Designing a nanobody against a VOC family protein

The target is a VOC family protein from Alphaproteobacteria, and the sequence here may be just one domain of it. The binding site is an alanine-rich helix, with the loop leading into it and a few neighbouring residues.

Target sequence: MTAGLGRLILYTHRLEATAAFYSRYFGYEVHRQDGDRIVELRPPASGAVLMLHPAAKGQRQGQSLVKLVFDVKDVEAFCAAAKADGLTFGPIHKAEGYLFANAKDPSGNSISVSSRAFAQGSEKAG

Starting nanobody: DVQLVESGGGLVQPGGSLRLSCAASESILPGNNMAWYRQGPGEQRELVAVITIRGKTAYADSVKGRFTISRDNAKNMVYLLMSNLRPEDTAVYYCNRLNYDPWGQGTQVTVSS

Computed backbone of the complex, before any changes:
Amino acid sequence: MTAGLGRLILYTHRLEATAAFYSRYFGYEVHRQDGDRIVELRPPASGAVLMLHPAAKGQRQGQSLVKLVFDVKDVEAFCAAAKADGLTFGPIHKAEGYLFANAKDPSGNSISVSSRAFAQGSEKAG
Amino acid sequence: DVQLVESGGGLVQPGGSLRLSCAASESILPGNNMAWYRQGPGEQRELVAVITIRGKTAYADSVKGRFTISRDNAKNMVYLLMSNLRPEDTAVYYCNRLNYDPWGQGTQVTVSS
Repeated sequence: MTAGLGRLILYTHRLEATAAFYSRYFGYEVHRQDGDRIVELRPPASGAVLMLHPAAKGQRQGQSLVKLVFDVKDVEAFCAAAKADGLTFGPIHKAEGYLFANAKDPSGNSISVSSRAFAQGSEKAG
Repeated sequence: DVQLVESGGGLVQPGGSLRLSCAASESILPGNNMAWYRQGPGEQRELVAVITIRGKTAYADSVKGRFTISRDNAKNMVYLLMSNLRPEDTAVYYCNRLNYDPWGQGTQVTVSS
């Protein structure tokens, strides 16, 4: 048995806006505990928990070299639905056997939606 | 598993109208975005229309102004009203939660003189 990546901590000055973003566009459940500065964003099905932590006063947004990639089967449909609901992704890029598109969350973190996980050759693995 | 059953297809003349229905098994809840797709002979399945949880809609350019997607959450139904149909609209039409569900049998629409 090996340890899995269970949680990602996102330091943010925009905690409430960022929580609302992931809830609205990706279906995350927002969980708070009394006395806790952290907001947990639990995924609707599977995947790592996103933890929103208040950033230190000197810590600037968008400085991470990390991108959050969300696996979606139909990038075009996802982006069309998101746009109708107020989030415009950048252009849809065509890669070898899959599509992806980029955006930023309210904290300036880079995100993508990508069908790479479902590309021919890997899609049937489940 | 959610089952989505499409109906309302048929043979129609160019310029005609048709209303497709999508009935979900009981597990489709008002918390889902819904879409219609279509697949013509020898073609890949393509997105036709989307309706979001909040009721916003988007359409493929080829059908914009002619097709209207709607939903009735109380009846667990999604609809596609198609008007001014053209031969190139001939396809099997499917509804789906943005490709999250297994594809059903679809409903055939044939636009022909």

Residues are numbered sequentially along each chain, without an antibody numbering scheme. All structures and effects below are a model's predictions, unverified by experiment. Each candidate mutates the nanobody and is compared with the baseline, the best design so far.

1. Problem: Leu98, in the binder's CDR3, rests against Ala77 on the target helix. Is Leu98Thr predicted to strengthen or weaken binding? Solution: It is predicted to weaken it sharply. The model finds no convincing way to dock this candidate. Threonine is shorter and more polar, so it probably covers this hydrophobic patch poorly.

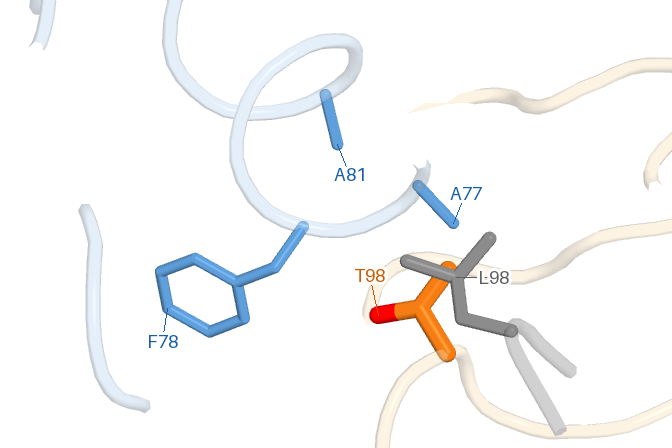
Leu98Thr near target Ala77, Phe78 and Ala81, with the old side chain gray, the new one orange and target residues blue. Here and below, any dashes link polar atoms that lie close in one sampled model; the text follows the consensus of the predictions, so the two can differ.

2. Problem: Does Leu98Ile, at the same contact with target Ala77, reduce predicted affinity? Solution: No, it raises it, and Ile98 enters the baseline. It still touches Ala77, while binder Asn99 gains a hydrogen bond to the target's Lys73 backbone and binder Val50 moves its contact from Ala81 to Ala80. The different branching may help the neighbours settle without sacrificing hydrophobicity.

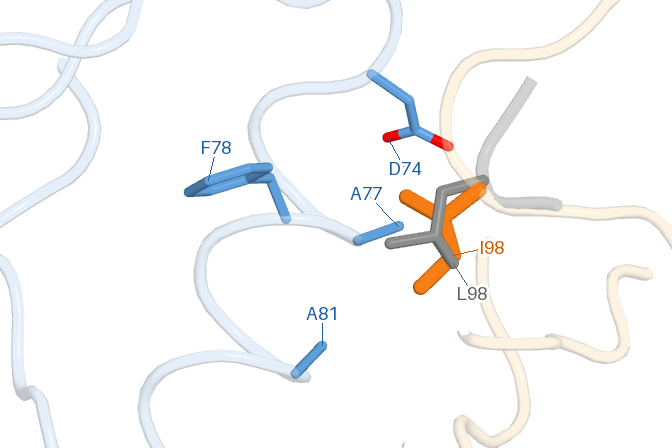
Leu98Ile beside target Asp74, Ala77, Phe78 and Ala81.

3. Problem: Lys56, in CDR2, lies against target Ala84. For predicted binding, is Lys56Asn an improvement or a regression? Solution: An improvement, and it is carried forward. Asn56 keeps the contact and adds hydrogen bonds to the Ala84 backbone and to target Asp85. A short amide seems well matched to the polar groups at this end of the helix.

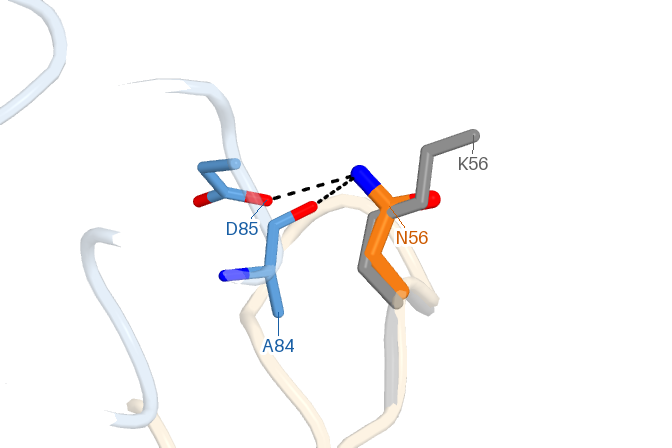
Lys56Asn with target Ala84 and Asp85.

4. Problem: Binder Asn99 touches target Val72 and hydrogen-bonds to the backbone of Lys73 and Asp74. Is Asn99Phe predicted to strengthen or weaken binding? Solution: To weaken it greatly. Phe99 contacts Val72 and Phe78, but the hydrogen bonds disappear. The added hydrophobic contact apparently cannot pay for leaving that backbone without its partner.

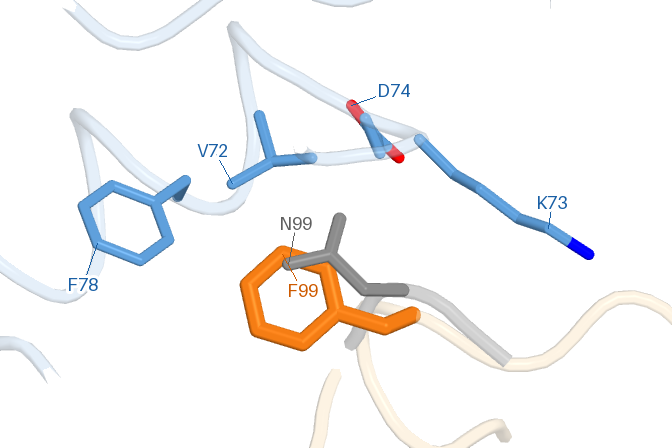
Asn99Phe among target Val72, Lys73, Asp74 and Phe78.

5. Problem: Binder Ile98 touches target Ala77, and Asn99 bonds to the loop before the helix. Does Ile98Phe/Asn99Ser reduce predicted affinity? Solution: No, it raises it, and both mutations join the baseline. Phe98 spreads across Ala77, Phe78 and Ala81. Ser99 hydrogen-bonds to Asp74 and, through its own backbone, to Lys73, while binder Tyr100 gains a bond to the Lys73 backbone. A broad ring beside a small polar residue plausibly suits this junction of helix and loop, though neither mutation can be credited alone.

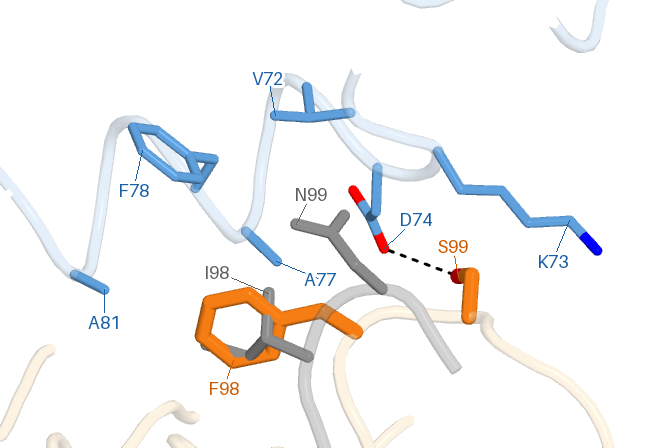
Ile98Phe/Asn99Ser with target Val72, Lys73, Asp74, Ala77, Phe78 and Ala81.

6. Problem: Binder Ser99 bonds to target Lys73 and Asp74, while Asp101 only grazes Lys73. Is Ser99Tyr/Asp101Ser a predicted improvement or regression? Solution: A large regression. Tyr99 leans on Asp74 without the hydrogen bonds, Ser101 makes no lasting contact, and the nanobody shifts. Bulk at 99 is the likely cause, as with phenylalanine, but the two mutations are not separated.

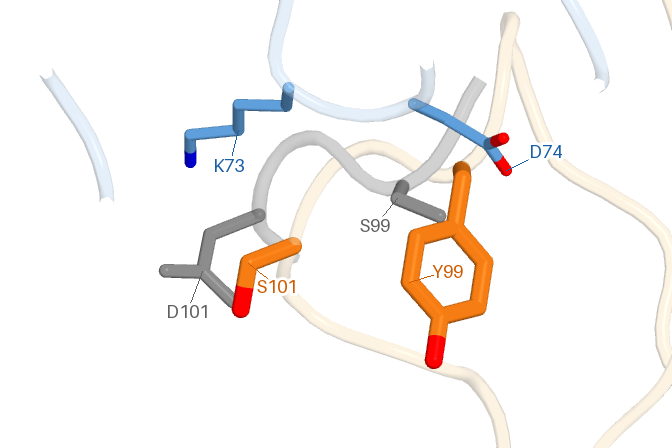
Ser99Tyr/Asp101Ser near target Lys73 and Asp74.

7. Problem: Asn33, in CDR1, brushes target Ala81. Thr52, in CDR2, touches Ala81 and hydrogen-bonds to Asp85. Is Asn33Trp/Thr52Val predicted to strengthen or weaken binding? Solution: To weaken it severely, leaving no reliable docked structure. Valine lacks the hydroxyl that can bond to Asp85, and tryptophan may crowd the helix. Either could be responsible.

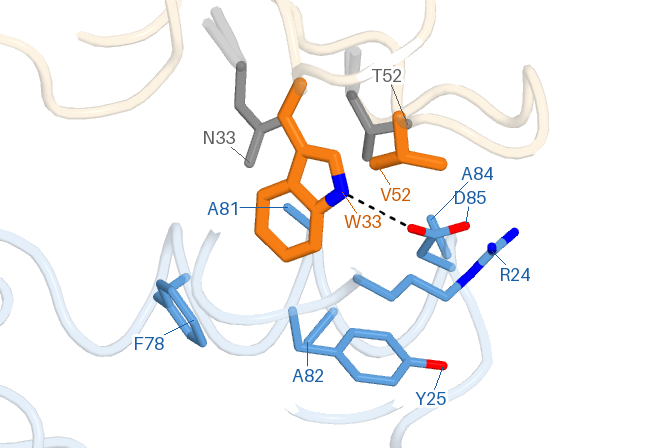
Asn33Trp/Thr52Val with target residues including Arg24, Phe78, Ala81 and Asp85.

8. Problem: Binder Asn56 hydrogen-bonds to target Ala84 and Asp85. Does Asn56Leu reduce predicted affinity? Solution: Yes, by a lot. Leu56 touches both residues but bonds to neither. The nanobody shifts, and binder Thr52 and Arg54 lose their hydrogen bonds to Asp85 and the target's Arg24 backbone, respectively. Leucine is similar in size, so polarity is probably what matters.

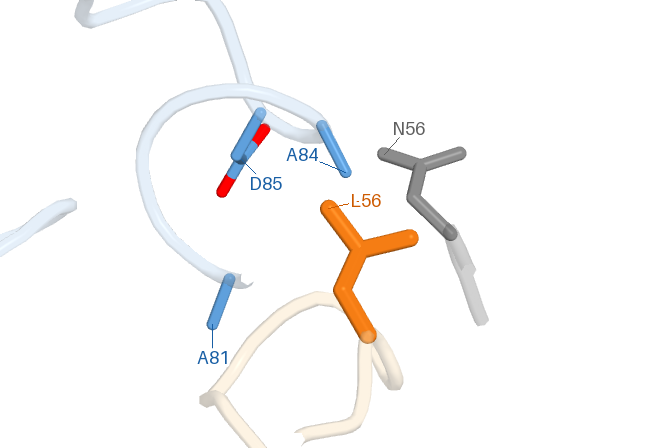
Asn56Leu beside target Ala81, Ala84 and Asp85.

9. Problem: In CDR2, Val50 sits on target Ala77, Ala80 and Ala81, and Arg54 forms a salt bridge with Asp85 and bonds to the Arg24 backbone. Is Val50Phe/Arg54Trp a predicted improvement or regression? Solution: A major regression. Trp54 keeps the backbone bond but cannot form the salt bridge. Phe50 loses Ala77, and the binder's framework residues Tyr37 and Leu47 let go of Asp74 and Ala77. Both crowding and the missing charge may contribute.

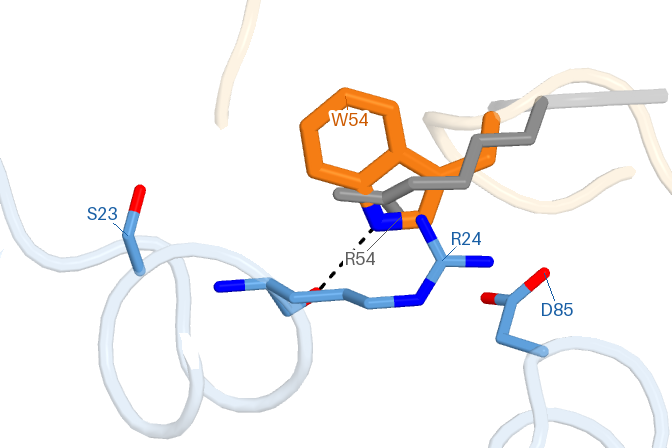
Arg54Trp with target Ser23, Arg24 and Asp85.

10. Problem: Binder Val50 lies on the alanine face of the target helix. Is Val50Met predicted to strengthen or weaken binding? Solution: To weaken it markedly. Met50 reaches Ala80 and Ala81 but loses Ala77, and binder Tyr37 stops packing against Asp74. Alanines make a shallow surface, which likely offers a longer side chain nowhere to go.

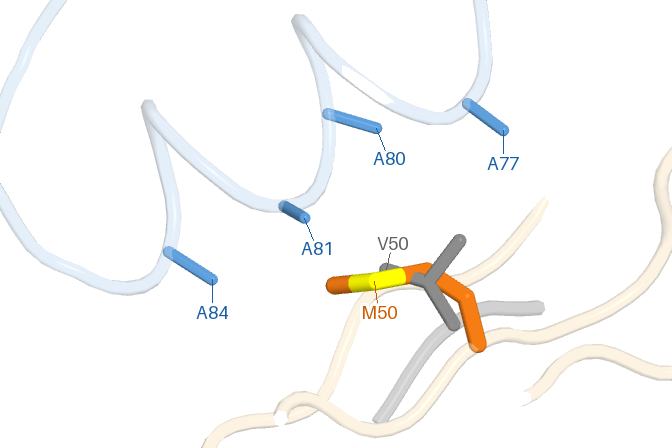
Val50Met against target Ala77, Ala80, Ala81 and Ala84.

11. Problem: Tyr100, in CDR3, touches target Lys73 and Phe118 and bonds to the Lys73 backbone. Does Tyr100Arg reduce predicted affinity? Solution: No, it leaves it about as is, and the baseline keeps tyrosine. Arg100 makes no steady contact with the target, which suggests that the tyrosine's contacts contribute less than they appear to.

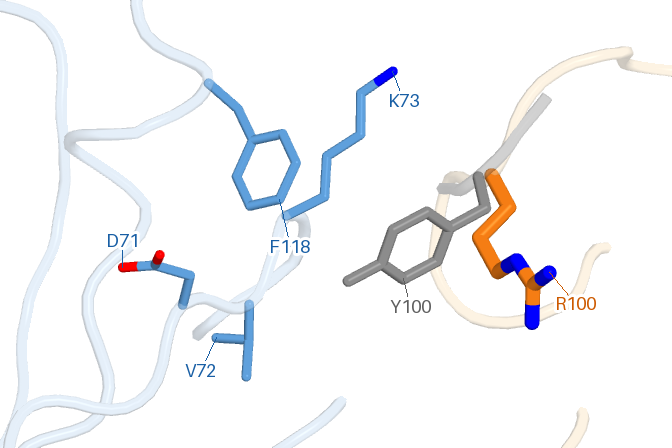
Tyr100Arg near target Asp71, Val72, Lys73 and Phe118.

12. Problem: Binder Phe98 covers target Ala77, Phe78 and Ala81, and Ser99 bonds to Lys73 and Asp74. Is Phe98Val/Ser99Asp a predicted improvement or regression? Solution: A regression. Asp99 still bonds to the loop's backbone, but Val98 reaches only Ala77, and binder Tyr100 loses Lys73. Reduced coverage of the helix is a plausible cause, as is a negative charge placed near Asp74.

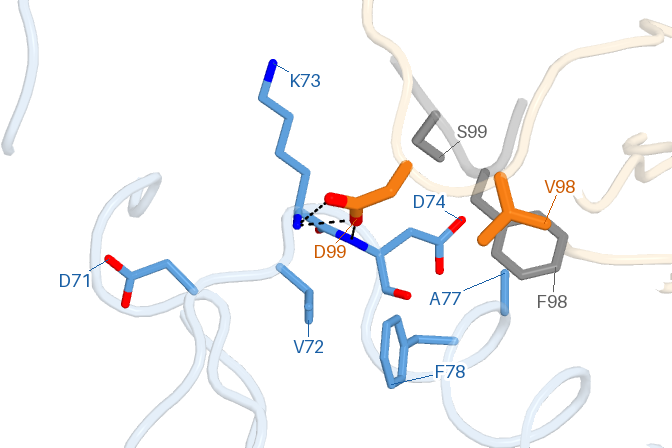
Phe98Val/Ser99Asp with target Asp71 through Asp74, Ala77 and Phe78, the old binder laid onto the new pose.

13. Problem: Gly31, in CDR1, has no stable contact with the target. Is Gly31Thr predicted to strengthen or weaken binding? Solution: Neither; predicted binding stays about the same, and glycine remains. Thr31 makes no lasting contact either, so this position seems to lie outside the interface.

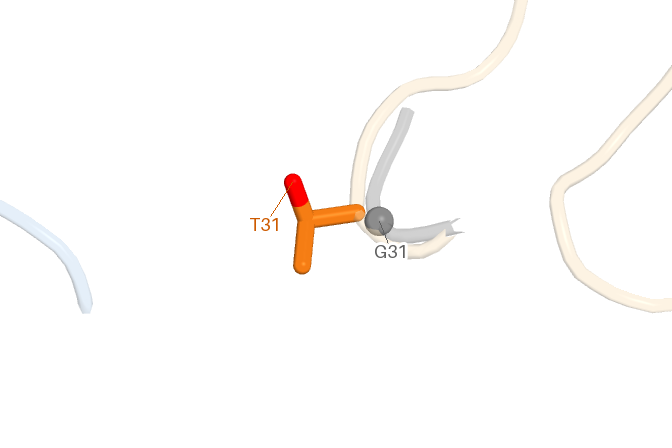
Gly31Thr, with no target residue close enough to draw.

14. Problem: Binder Phe98 spans target Ala77, Phe78 and Ala81, while Asp101 hardly reaches Lys73. Does Phe98Leu/Asp101Ser reduce predicted affinity? Solution: Yes, it reduces it. Leu98 holds only Ala77, Ser101 stays clear of the target, and binder Val50, Ser99 and Tyr100 each lose some packing. This again points to the value of the ring at 98, although an effect from 101 cannot be excluded.

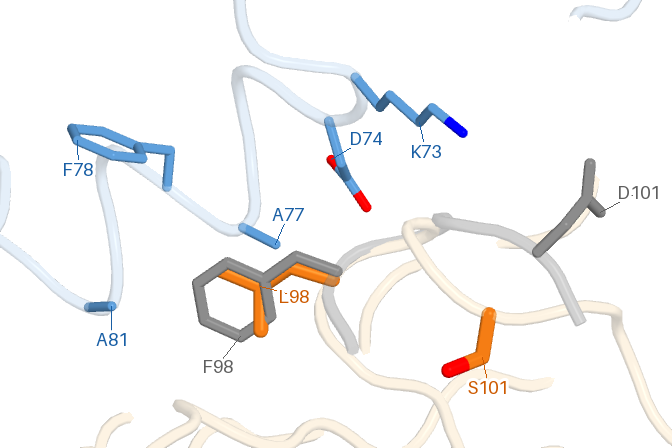
Phe98Leu/Asp101Ser with target Lys73, Asp74, Ala77, Phe78 and Ala81.

15. Problem: Binder Arg54 pairs with target Asp85, yet also lies close to the like-charged Arg24, whose backbone it bonds to. Is Arg54Glu a predicted improvement or regression? Solution: A steep regression, with no trustworthy binding pose. Glutamate could in principle pair with Arg24, but it would repel Asp85. The existing salt bridge probably outweighs the cost of having two arginines nearby.

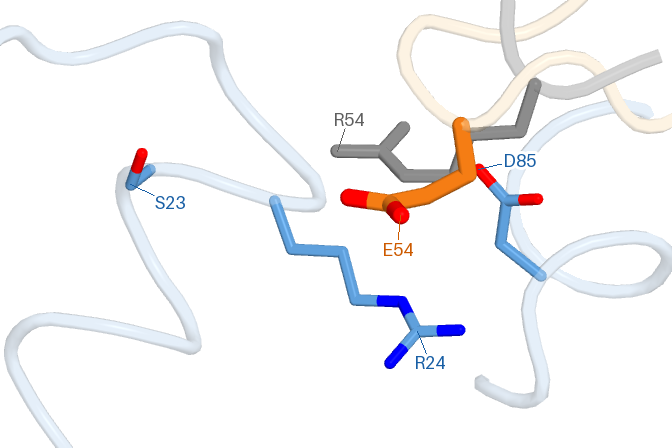
Arg54Glu near target Ser23, Arg24 and Asp85.

16. Problem: Binder Asn56 bonds to the target's Ala84 backbone and to Asp85. Is Asn56Tyr predicted to strengthen or weaken binding? Solution: To weaken it substantially. Tyr56 rests on both residues without hydrogen bonds, and binder Thr52 loses its bond to Asp85. Tyrosine has a polar tip, but it likely sits too far out to replace the amide.

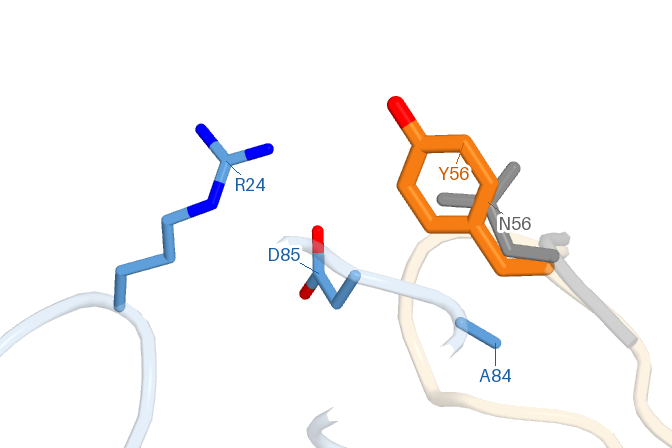
Asn56Tyr with target Arg24, Ala84 and Asp85.

17. Problem: Binder Asn56 bonds to target Ala84 and Asp85, and Tyr100 touches Lys73 and Phe118. Does Asn56Tyr/Tyr100Phe reduce predicted affinity? Solution: Yes, heavily, and the model cannot place the nanobody with confidence. Asn56Tyr is already very costly alone, so it may explain the loss. The effect of removing the hydroxyl at 100 remains unclear.

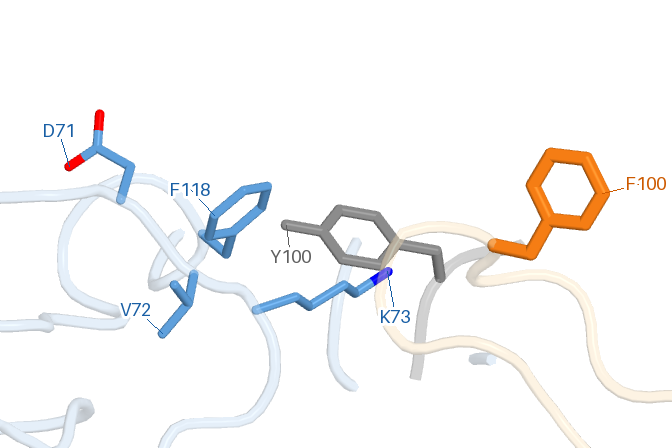
Tyr100Phe near target Asp71, Val72, Lys73 and Phe118, the variant laid onto the earlier design's pose.

18. Problem: Binder Val50 fits against target Ala77, Ala80 and Ala81. Is Val50Trp a predicted improvement or regression? Solution: A large regression, with no dependable docking arrangement. If methionine is already too long here, tryptophan's rigid double ring probably prevents a close approach to the helix.

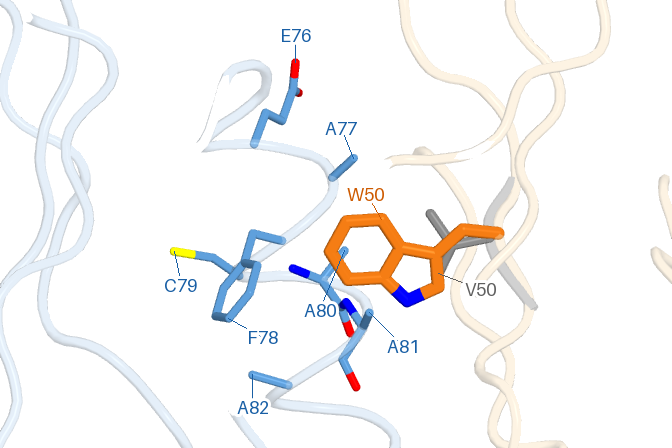
Val50Trp with target Glu76 through Ala82, the variant laid onto the earlier design's pose.

19. Problem: Binder Val50 contacts those same target alanines. Is Val50Phe on its own predicted to strengthen or weaken binding? Solution: To weaken it greatly. Phe50 keeps Ala80 and Ala81 but loses Ala77, and the nanobody shifts. Binder Tyr37 parts from Asp74, and Arg54 loses its bond to the Arg24 backbone. The ring seems to wedge the surfaces apart, and could by itself account for the result of candidate 9.

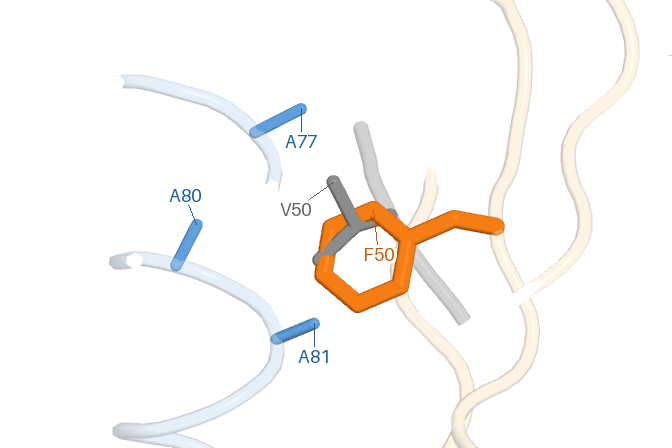
Val50Phe against target Ala77, Ala80 and Ala81.

The best design overall is candidate 5, which differs from the start by Lys56Asn/Leu98Phe/Asn99Ser. Its predicted binding is far better than the starting nanobody's, and its interface is modelled with confidence.

Final nanobody: DVQLVESGGGLVQPGGSLRLSCAASESILPGNNMAWYRQGPGEQRELVAVITIRGNTAYADSVKGRFTISRDNAKNMVYLLMSNLRPEDTAVYYCNRFSYDPWGQGTQVTVSS

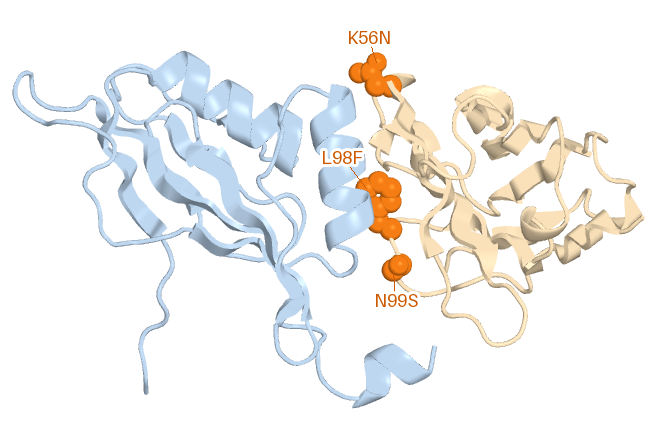
The whole final complex, with the target pale blue, the binder pale orange and side chains that differ from the start as orange spheres.

So what does this target want? Along the helix, the predictions favor hydrophobic side chains sized to the space: a compact valine at binder position 50, over the alanines, and a broad phenylalanine at 98, reaching target Ala77, Phe78 and Ala81. Framework Leu47 adds contact with Glu76 and Ala77.

At both ends of the helix, they favor polar partners. Binder Thr52, Arg54 and Asn56 gather around target Asp85, supplying a hydroxyl, a positive charge and a short amide. At the other end, a small polar residue at 99 bonds to Lys73 and Asp74, with framework Tyr37 also holding Asp74. Positions 31 and 100 look more forgiving, though the evidence there is thin.

The predictions argue against larger side chains at 50, a negative charge at 54, leucine or tyrosine at 56, a small polar residue at 98 and aromatic rings at 99. On this surface, trading a well-placed hydrogen bond for extra bulk is generally predicted to cost affinity.